Target, a bacterial SGNH/GDSL hydrolase family protein: MGDSITDAWGRGVGTFFPGKPYVNRGISGQTTPQMLIRFRPDVINLQPKAVVILAGTNDIAGNTGPETLEEIEGNLESMAQLAQANKIRVVLASVMPVCNCVKDQTTKRPPEEIVALNAWIKNYAEHNGCVYLDYYSAMVDDHGMLKKELTADGLHPNAAGYGVMAPLAQQAIDQALSK

Starting design, a 68-residue minibinder: SYLDFLSANDRELFRALVRSPKLLDDFMDIYVVMRRDPAEGRKRFRALLQKPRARAFARERGVAKYLP

In silico complex, binder last:
Amino acid sequence: MGDSITDAWGRGVGTFFPGKPYVNRGISGQTTPQMLIRFRPDVINLQPKAVVILAGTNDIAGNTGPETLEEIEGNLESMAQLAQANKIRVVLASVMPVCNCVKDQTTKRPPEEIVALNAWIKNYAEHNGCVYLDYYSAMVDDHGMLKKELTADGLHPNAAGYGVMAPLAQQAIDQALSK
Amino acid sequence: SYLDFLSANDRELFRALVRSPKLLDDFMDIYVVMRRDPAEGRKRFRALLQKPRARAFARERGVAKYLP
Repeated sequence: MGDSITDAWGRGVGTFFPGKPYVNRGISGQTTPQMLIRFRPDVINLQPKAVVILAGTNDIAGNTGPETLEEIEGNLESMAQLAQANKIRVVLASVMPVCNCVKDQTTKRPPEEIVALNAWIKNYAEHNGCVYLDYYSAMVDDHGMLKKELTADGLHPNAAGYGVMAPLAQQAIDQALSK
Repeated sequence: SYLDFLSANDRELFRALVRSPKLLDDFMDIYVVMRRDPAEGRKRFRALLQKPRARAFARERGVAKYLP
């Protein structure tokens, strides 16, 4: 479940988990309220054993207008609770860093807001029976920016970026399923 | 905002230093505490500013003038 980062995975960039019974439900540009509206048809009704949620970067960027950190968090909490109420295990992914390596990304996606949201995601996951999937720490450079070798435009992963994400996601899914 | 409990100088330090990956866990812990207990959050942030690593990052980021 996610936005353009999830949507593009295996649909022109990277390889999406060959041989795994996994479904890509990413929609480019979507915010957490838009994801919450479709959570039942796109996740609950599929009856998966687990869901991976990567969301929040477009909320921070203001794609659907101004949104507080508390509103983003409330939407993530609602999706996690809906999944758990339907016996679906929850993996919550950290929002990835951005870089200004190609074009300005940090004006709309300030690093301090990304870290603030990730602090909540980590704390919520650890206290509410979710698995925390930490893309941020694996992809950030020494300056708090997305490693430029992992991205095409400073926001979206390239093939190398998805190559970093795939084993982390697999480990978090296995943990959520209690392997 | 989520930084309203900090002085102007402390906010500038926070914005610069939160970008440091080596301090990430410290900042994530401070964010969690600050929401529930702003005074304790400020105390922990001020303790972080005493660490040599944090002071070195403040110099690198050009914000050492805001250090206590």

The site is a mostly helical face of the target, comprising L69, E70, E73 and much of P111 to N123, with Y132, Y136, S137 and the V140–M145 loop alongside. The binder lays its second helix across this face, while its N-terminus and its first and fourth helices add contacts. All structures and effects described here come from computation, not experiment. Substitutions are always in the binder.

Trial 1 is R11Q, in the first helix, where R11 has no steady contact with the target. Compared with the current lead, still the starting design, it is predicted to preserve affinity. Q11 makes no steady contact either, so this charge seems to matter little. The lead is unchanged.

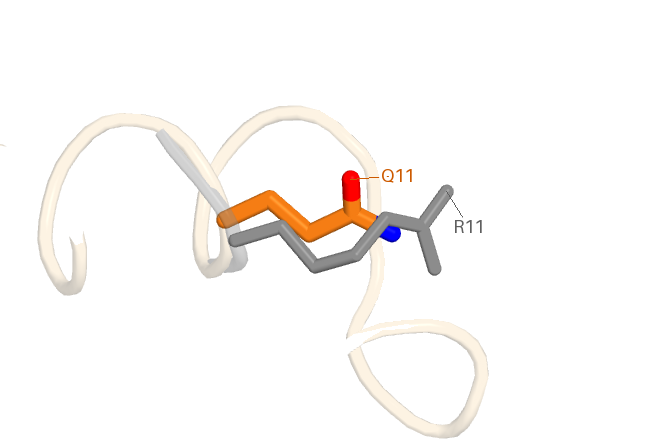
R11Q, with no target residue near enough to draw; close-ups show old side chains in gray, new ones in orange and target residues in blue. Each close-up shows one of several predicted models, with close polar atoms joined by dashes; the description keeps to bonds found in a majority of the models.

Trial 2 is P21Y. P21, early in the second helix, rests against the target's V140 and D142. The variant is predicted to associate less readily than the current lead. It cannot be placed reliably on the target, perhaps because tyrosine is too bulky beside the loop or lacks proline's rigidity. P21 stays.

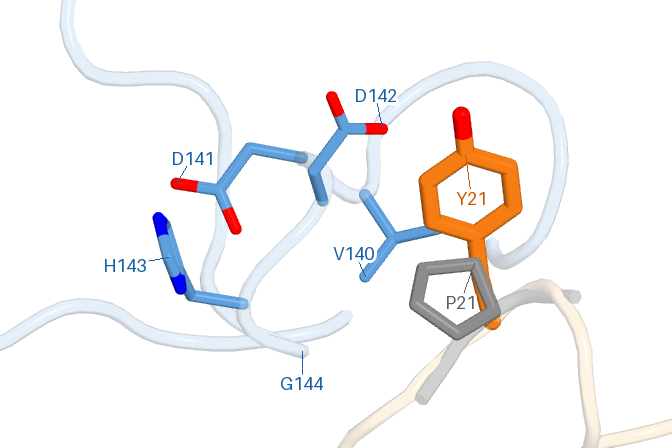
P21Y, laid onto the lead's pose, with target residues V140 to G144.

Trial 3 is Y31I, in the second helix. Y31 lies against the target's V115, A116 and A119 and hydrogen-bonds to the backbone of E112. Swap in isoleucine and the binder ends up much stronger in the prediction. I31 gives up the hydrogen bond but covers the same nonpolar residues, and the binder's R35 gains contact with target L69. A compact, branched side chain probably fits this patch better than a large ring. Y31I becomes the current lead.

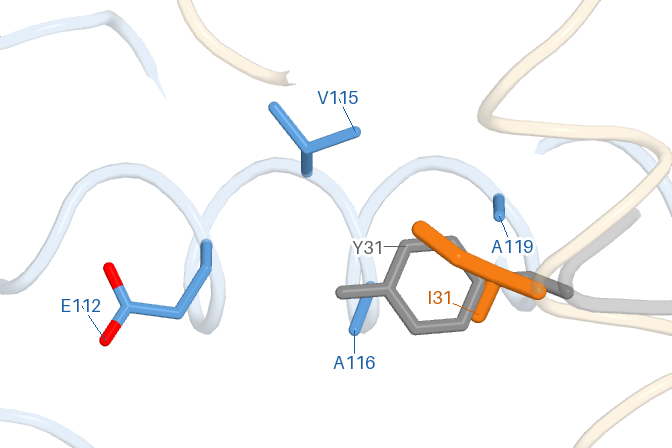
Y31I with target residues E112, V115, A116 and A119.

Trial 4 is K22E/M28A, both in the second helix. K22 has no lasting target contact, while M28 lies across the target's N118, A119 and K122. Compared with the current lead, the pair is predicted to reduce affinity sharply. E22 stays off the target, and A28 reaches only A119. Lost packing is the likelier cause, though the charge reversal may contribute. Neither is kept.

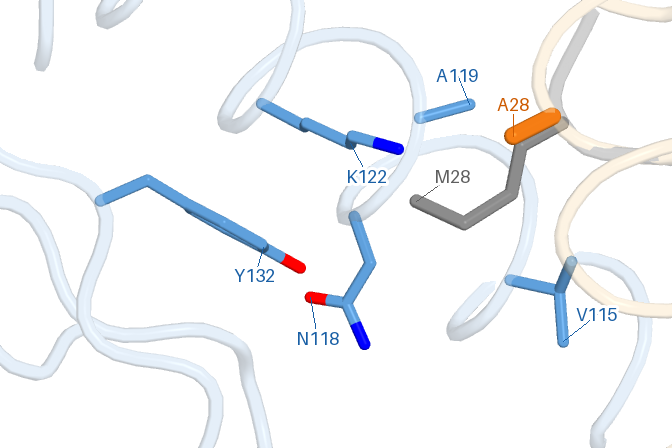
M28A with target residues V115, N118, A119, K122 and Y132.

Trial 5 is F14M/E60Y. F14, in the first helix, grazes the target's E112, and E60, in the fourth, grazes H143. The variant is predicted to associate far less readily than the current lead and is dropped. No dependable binding arrangement emerges, which such marginal contacts do not explain.

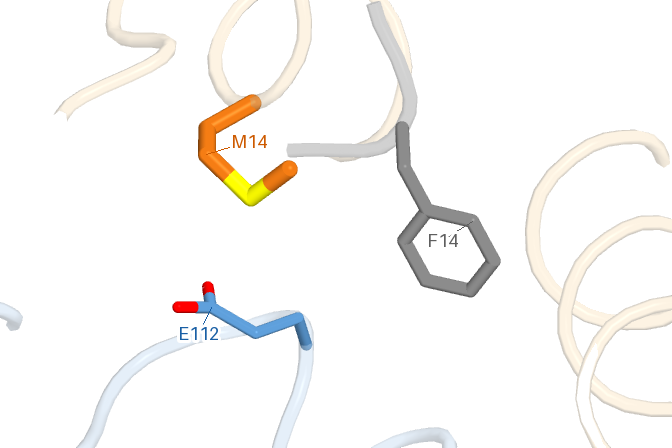
F14M, laid onto the lead's pose, with target residue E112.

Trial 6 is S20Y/M28D. S20, in a loop, just brushes the target's D142, and M28 covers N118, A119 and K122. With both swapped in, the modelled binder is much weaker. Y20 still only brushes D142. D28 keeps A119 and forms a salt bridge with K122, but loses N118, and the binder's R61 loses a hydrogen bond to the D142 backbone. An exposed ion pair may be poor compensation for methionine's packing, although S20Y could share the blame. The lead stands.

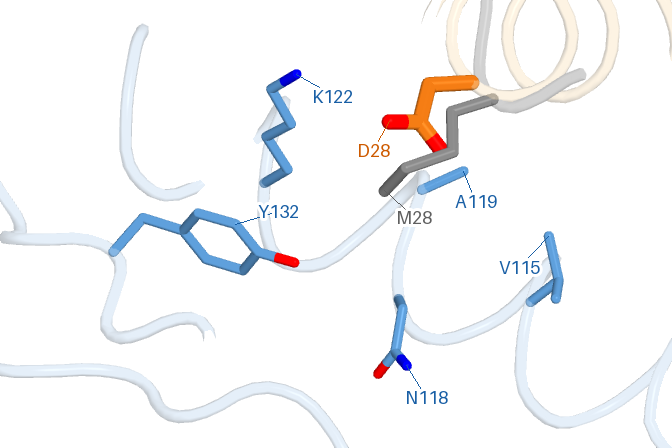
M28D with target residues V115, N118, A119, K122 and Y132.

Trial 7 is L3Y/R19N. L3, near the N-terminus, makes glancing contact with the target's E112. R19, in the first helix, lies against P111 and M145 and hydrogen-bonds to the backbone of H143 and G144. The pair is predicted to reduce affinity relative to the current lead. Y3 contacts and hydrogen-bonds to E112, while the binder's R15 loses its packing and salt bridge there. N19 bonds to the loop backbone but no longer reaches M145. Y3 may simply displace a better partner, or position 19 may need arginine's length. Both are discarded.

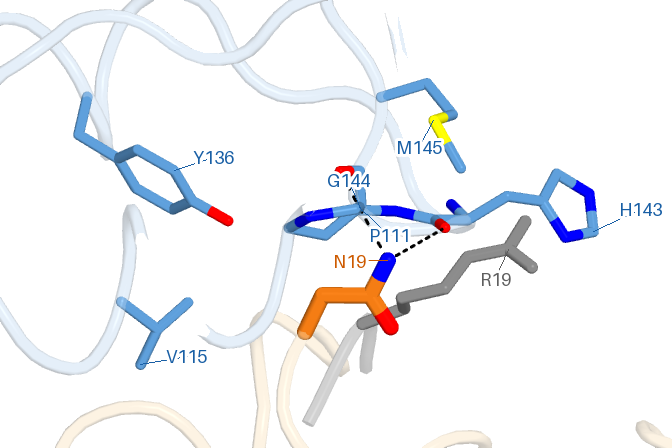
R19N with target residues P111, V115, Y136, H143, G144 and M145.

Trial 8 is D10E, at a first-helix position with no persistent target contact. The variant is predicted to associate about as readily as the current lead. E10 keeps the charge and also stays clear of the target, so little effect is unsurprising. D10 is retained.

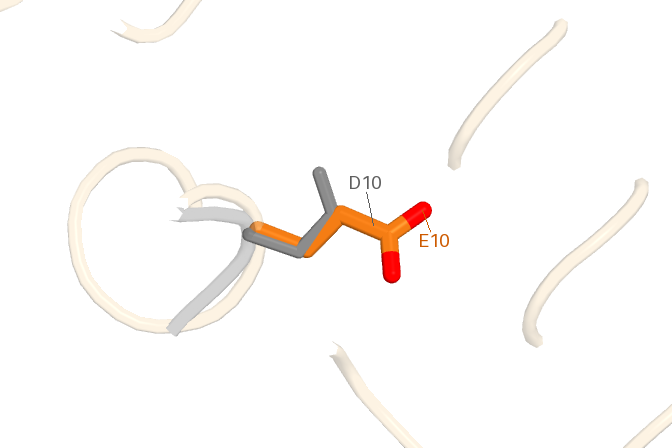
D10E, with no target residue near enough to draw.

Trial 9 is Y2F/L24E. Y2, in the N-terminal loop, contacts the target's L69, E112 and A116 and hydrogen-bonds to the E112 backbone. L24, in the second helix, sits on V115 and Y136. Swap in both and the predicted binder is far weaker, with no reliable placement. Phenylalanine lacks the hydroxyl, and glutamate brings charge to a hydrophobic contact. Either could be responsible, and neither is kept.

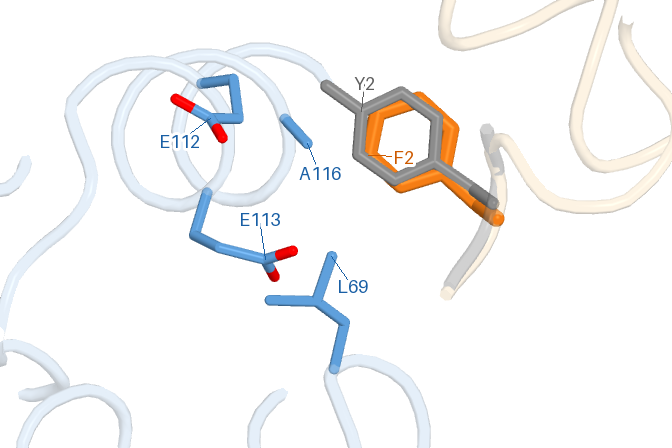
Y2F with target residues L69, E112, E113 and A116.

Trial 10 is M28Q/I31Y. M28 covers the target's N118, A119 and K122, and I31 covers V115, A116 and A119. Against the current lead, the pair is predicted to lower affinity greatly. The complex becomes too uncertain for contacts to be read. Restoring tyrosine presumably undoes the gain of trial 3, so the cost of glutamine cannot be separated. The lead is unchanged.

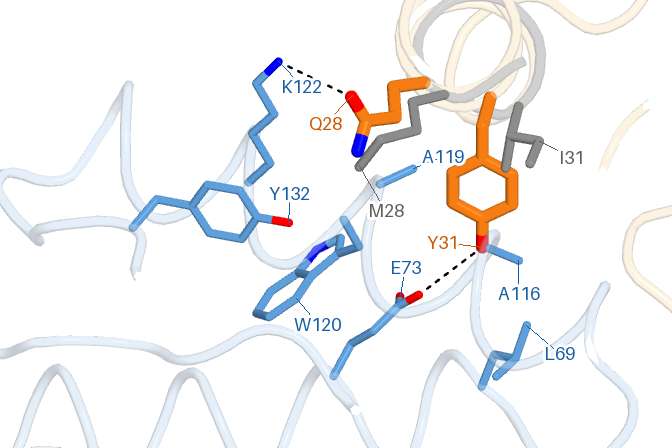
M28Q/I31Y with target residues L69, E73, A116, A119, W120, K122 and Y132.

Trial 11 is I31M, again at the side chain resting on the target's V115, A116 and A119. The variant is predicted to associate much less readily than the current lead. M31 touches the same residues, though the binder's R19 loses contact with target P111. Hydrophobicity alone appears insufficient, and isoleucine's shorter, stiffer shape may seat the binder better. I31 stays.

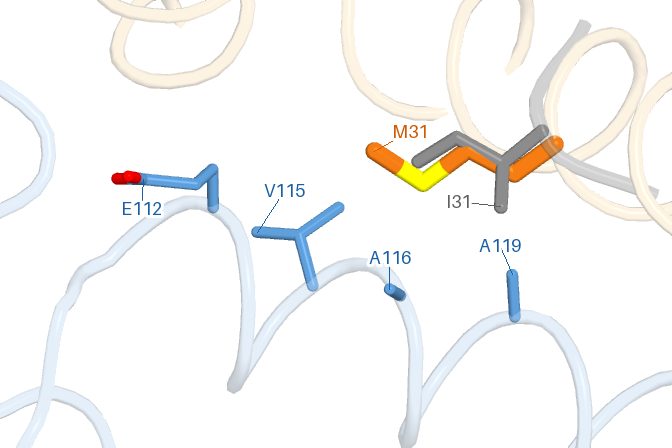
I31M with target residues E112, V115, A116 and A119.

Trial 12 is R19I/R61K. R19 contacts the target's P111 and M145 and bonds to the H143 and G144 backbone. R61, in the fourth helix, hydrogen-bonds to H143 and the D142 backbone. With these swaps, the computed binder is weaker. I19 touches P111 and G144 but loses M145 and the hydrogen bonds, while K61 bonds only to the H143 backbone. A looser hold on this loop is a plausible cause. Both arginines remain.

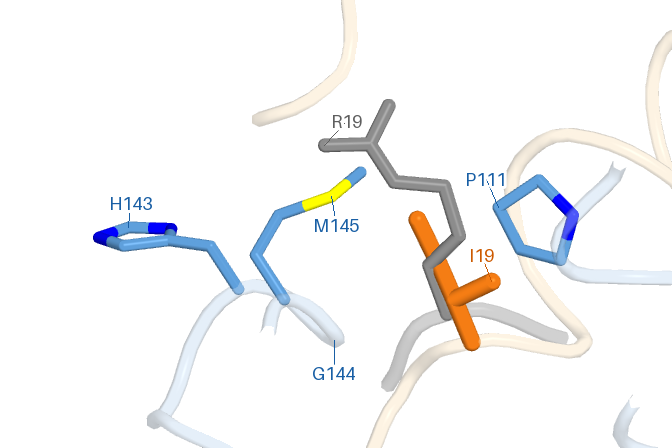
R19I with target residues P111, H143, G144 and M145.

Trial 13 is V18A/L24Q. V18, in the first helix, contacts the target's E112 and V115, and L24 contacts V115 and Y136. Compared with the current lead, the pair is predicted to reduce affinity severely. The binder's position is no longer well defined. Both substitutions remove nonpolar cover from V115, which may explain the loss, and both are dropped.

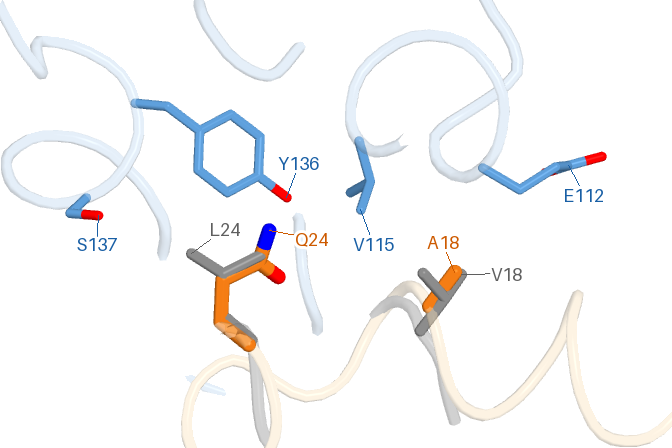
V18A/L24Q with target residues E112, V115, Y136 and S137.

Trial 14 is V32L/F57Y. V32, in the second helix, meets the target's A119 and N123, while F57, in the fourth, has no steady target contact. The variant is predicted to associate more readily than the current lead. L32 keeps the same partners and Y57 stays off the target, while the binder's M28 loses contact with K122 and its I31 with A119. Leucine may fill the space over A119 better, but the contacts show no clear gain and neither substitution is tested alone. Both join the current lead.

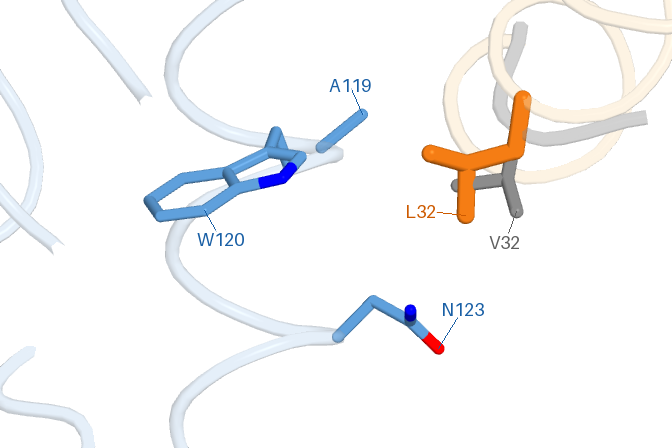
V32L with target residues A119, W120 and N123.

Trial 15 is I31K. I31 now rests on the target's V115 and A116. Swap in lysine and the binder is predicted to be far weaker. No trustworthy complex results, probably because a long, charged side chain suits this small nonpolar patch poorly. I31 is retained.

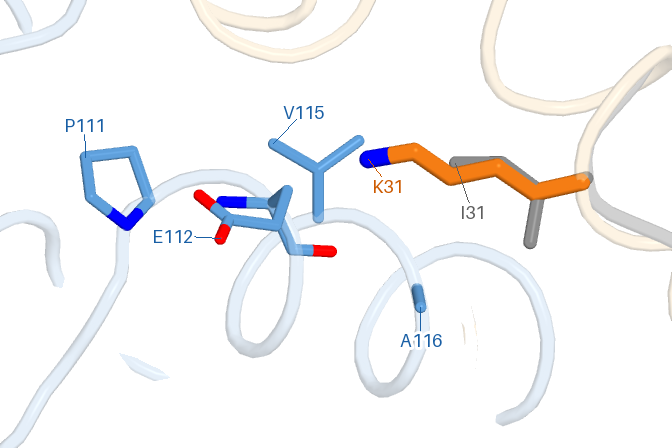
I31K, laid onto the lead's pose, with target residues P111, E112, V115 and A116.

Trial 16 is V18A/R35Q. V18 contacts the target's E112 and V115. R35, in the second helix, lies against L69 and forms salt bridges with E70 and E73. The pair is predicted to cut affinity sharply relative to the current lead, and the binder has no clear placement. Glutamine cannot form salt bridges, but V18A also featured in the loss in trial 13, so the cause is unresolved. Neither is kept.

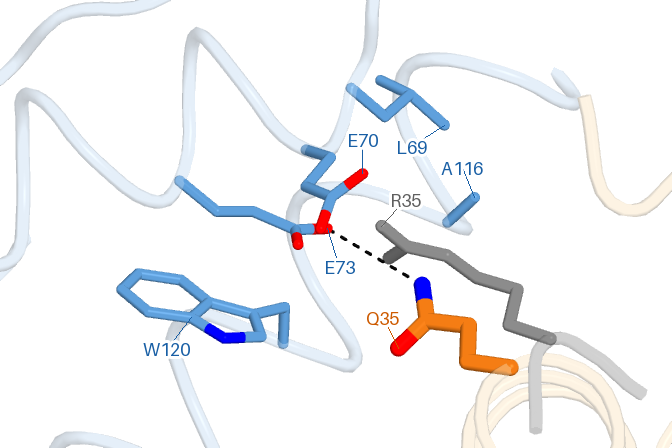
R35Q with target residues L69, E70, E73, A116 and W120.

Trial 17 is L32M, where L32 meets the target's A119 and N123. The variant is predicted to associate less readily than the current lead. M32 keeps these partners and also reaches W120, so wider contact does not ensure improvement. Methionine's flexibility may offset the extra reach. L32 stays.

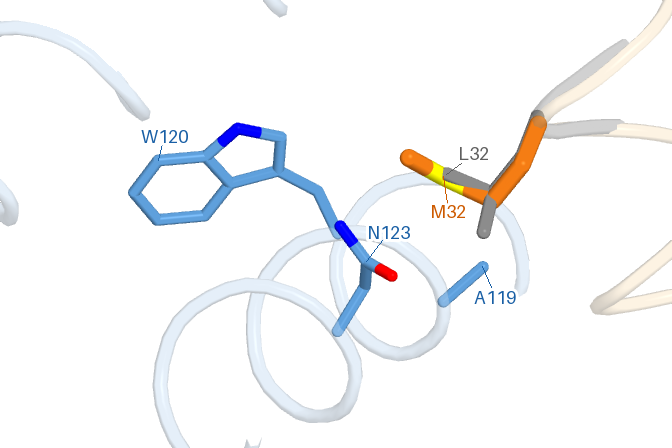
L32M with target residues A119, W120 and N123.

The best design overall is Y31I/V32L/F57Y, predicted to bind far more strongly than the start, with a confidently modelled interface: SYLDFLSANDRELFRALVRSPKLLDDFMDIILVMRRDPAEGRKRFRALLQKPRARAYARERGVAKYLP

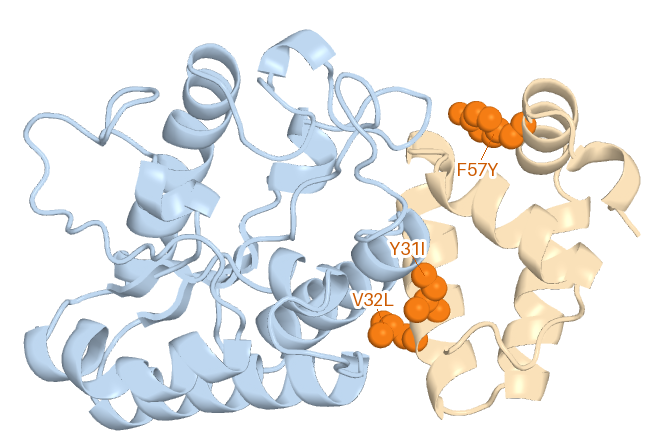
The final complex, with the target pale blue, the binder pale orange and side chains that differ from the start as orange spheres.

The predictions favor a binder that covers the target's V115, A116 and A119 with well-fitted nonpolar side chains. The clearest preference is at binder position 31, where isoleucine beats tyrosine, methionine and lysine. Leucine is preferred to methionine at 32, and proline to tyrosine at 21, beside the target's loop. The binder's V18, L24 and M28 complete the nonpolar surface. Variants that shrink them or make them polar fare much worse, though each carries a second substitution.

Around this core, the favored design keeps polar anchors, none varied alone. Binder R35 pairs with target E70 and E73, R15 with E112, and D25 with K122. Binder Y2 bonds to the E112 backbone, and R19 and R61 to the backbone of D142–G144. Conservative substitutions at binder positions 10 and 11 make little predicted difference. The predictions argue against putting charge or bulk on the central patch, and against trading a snug fit for an extra hydrogen bond, salt bridge or contact.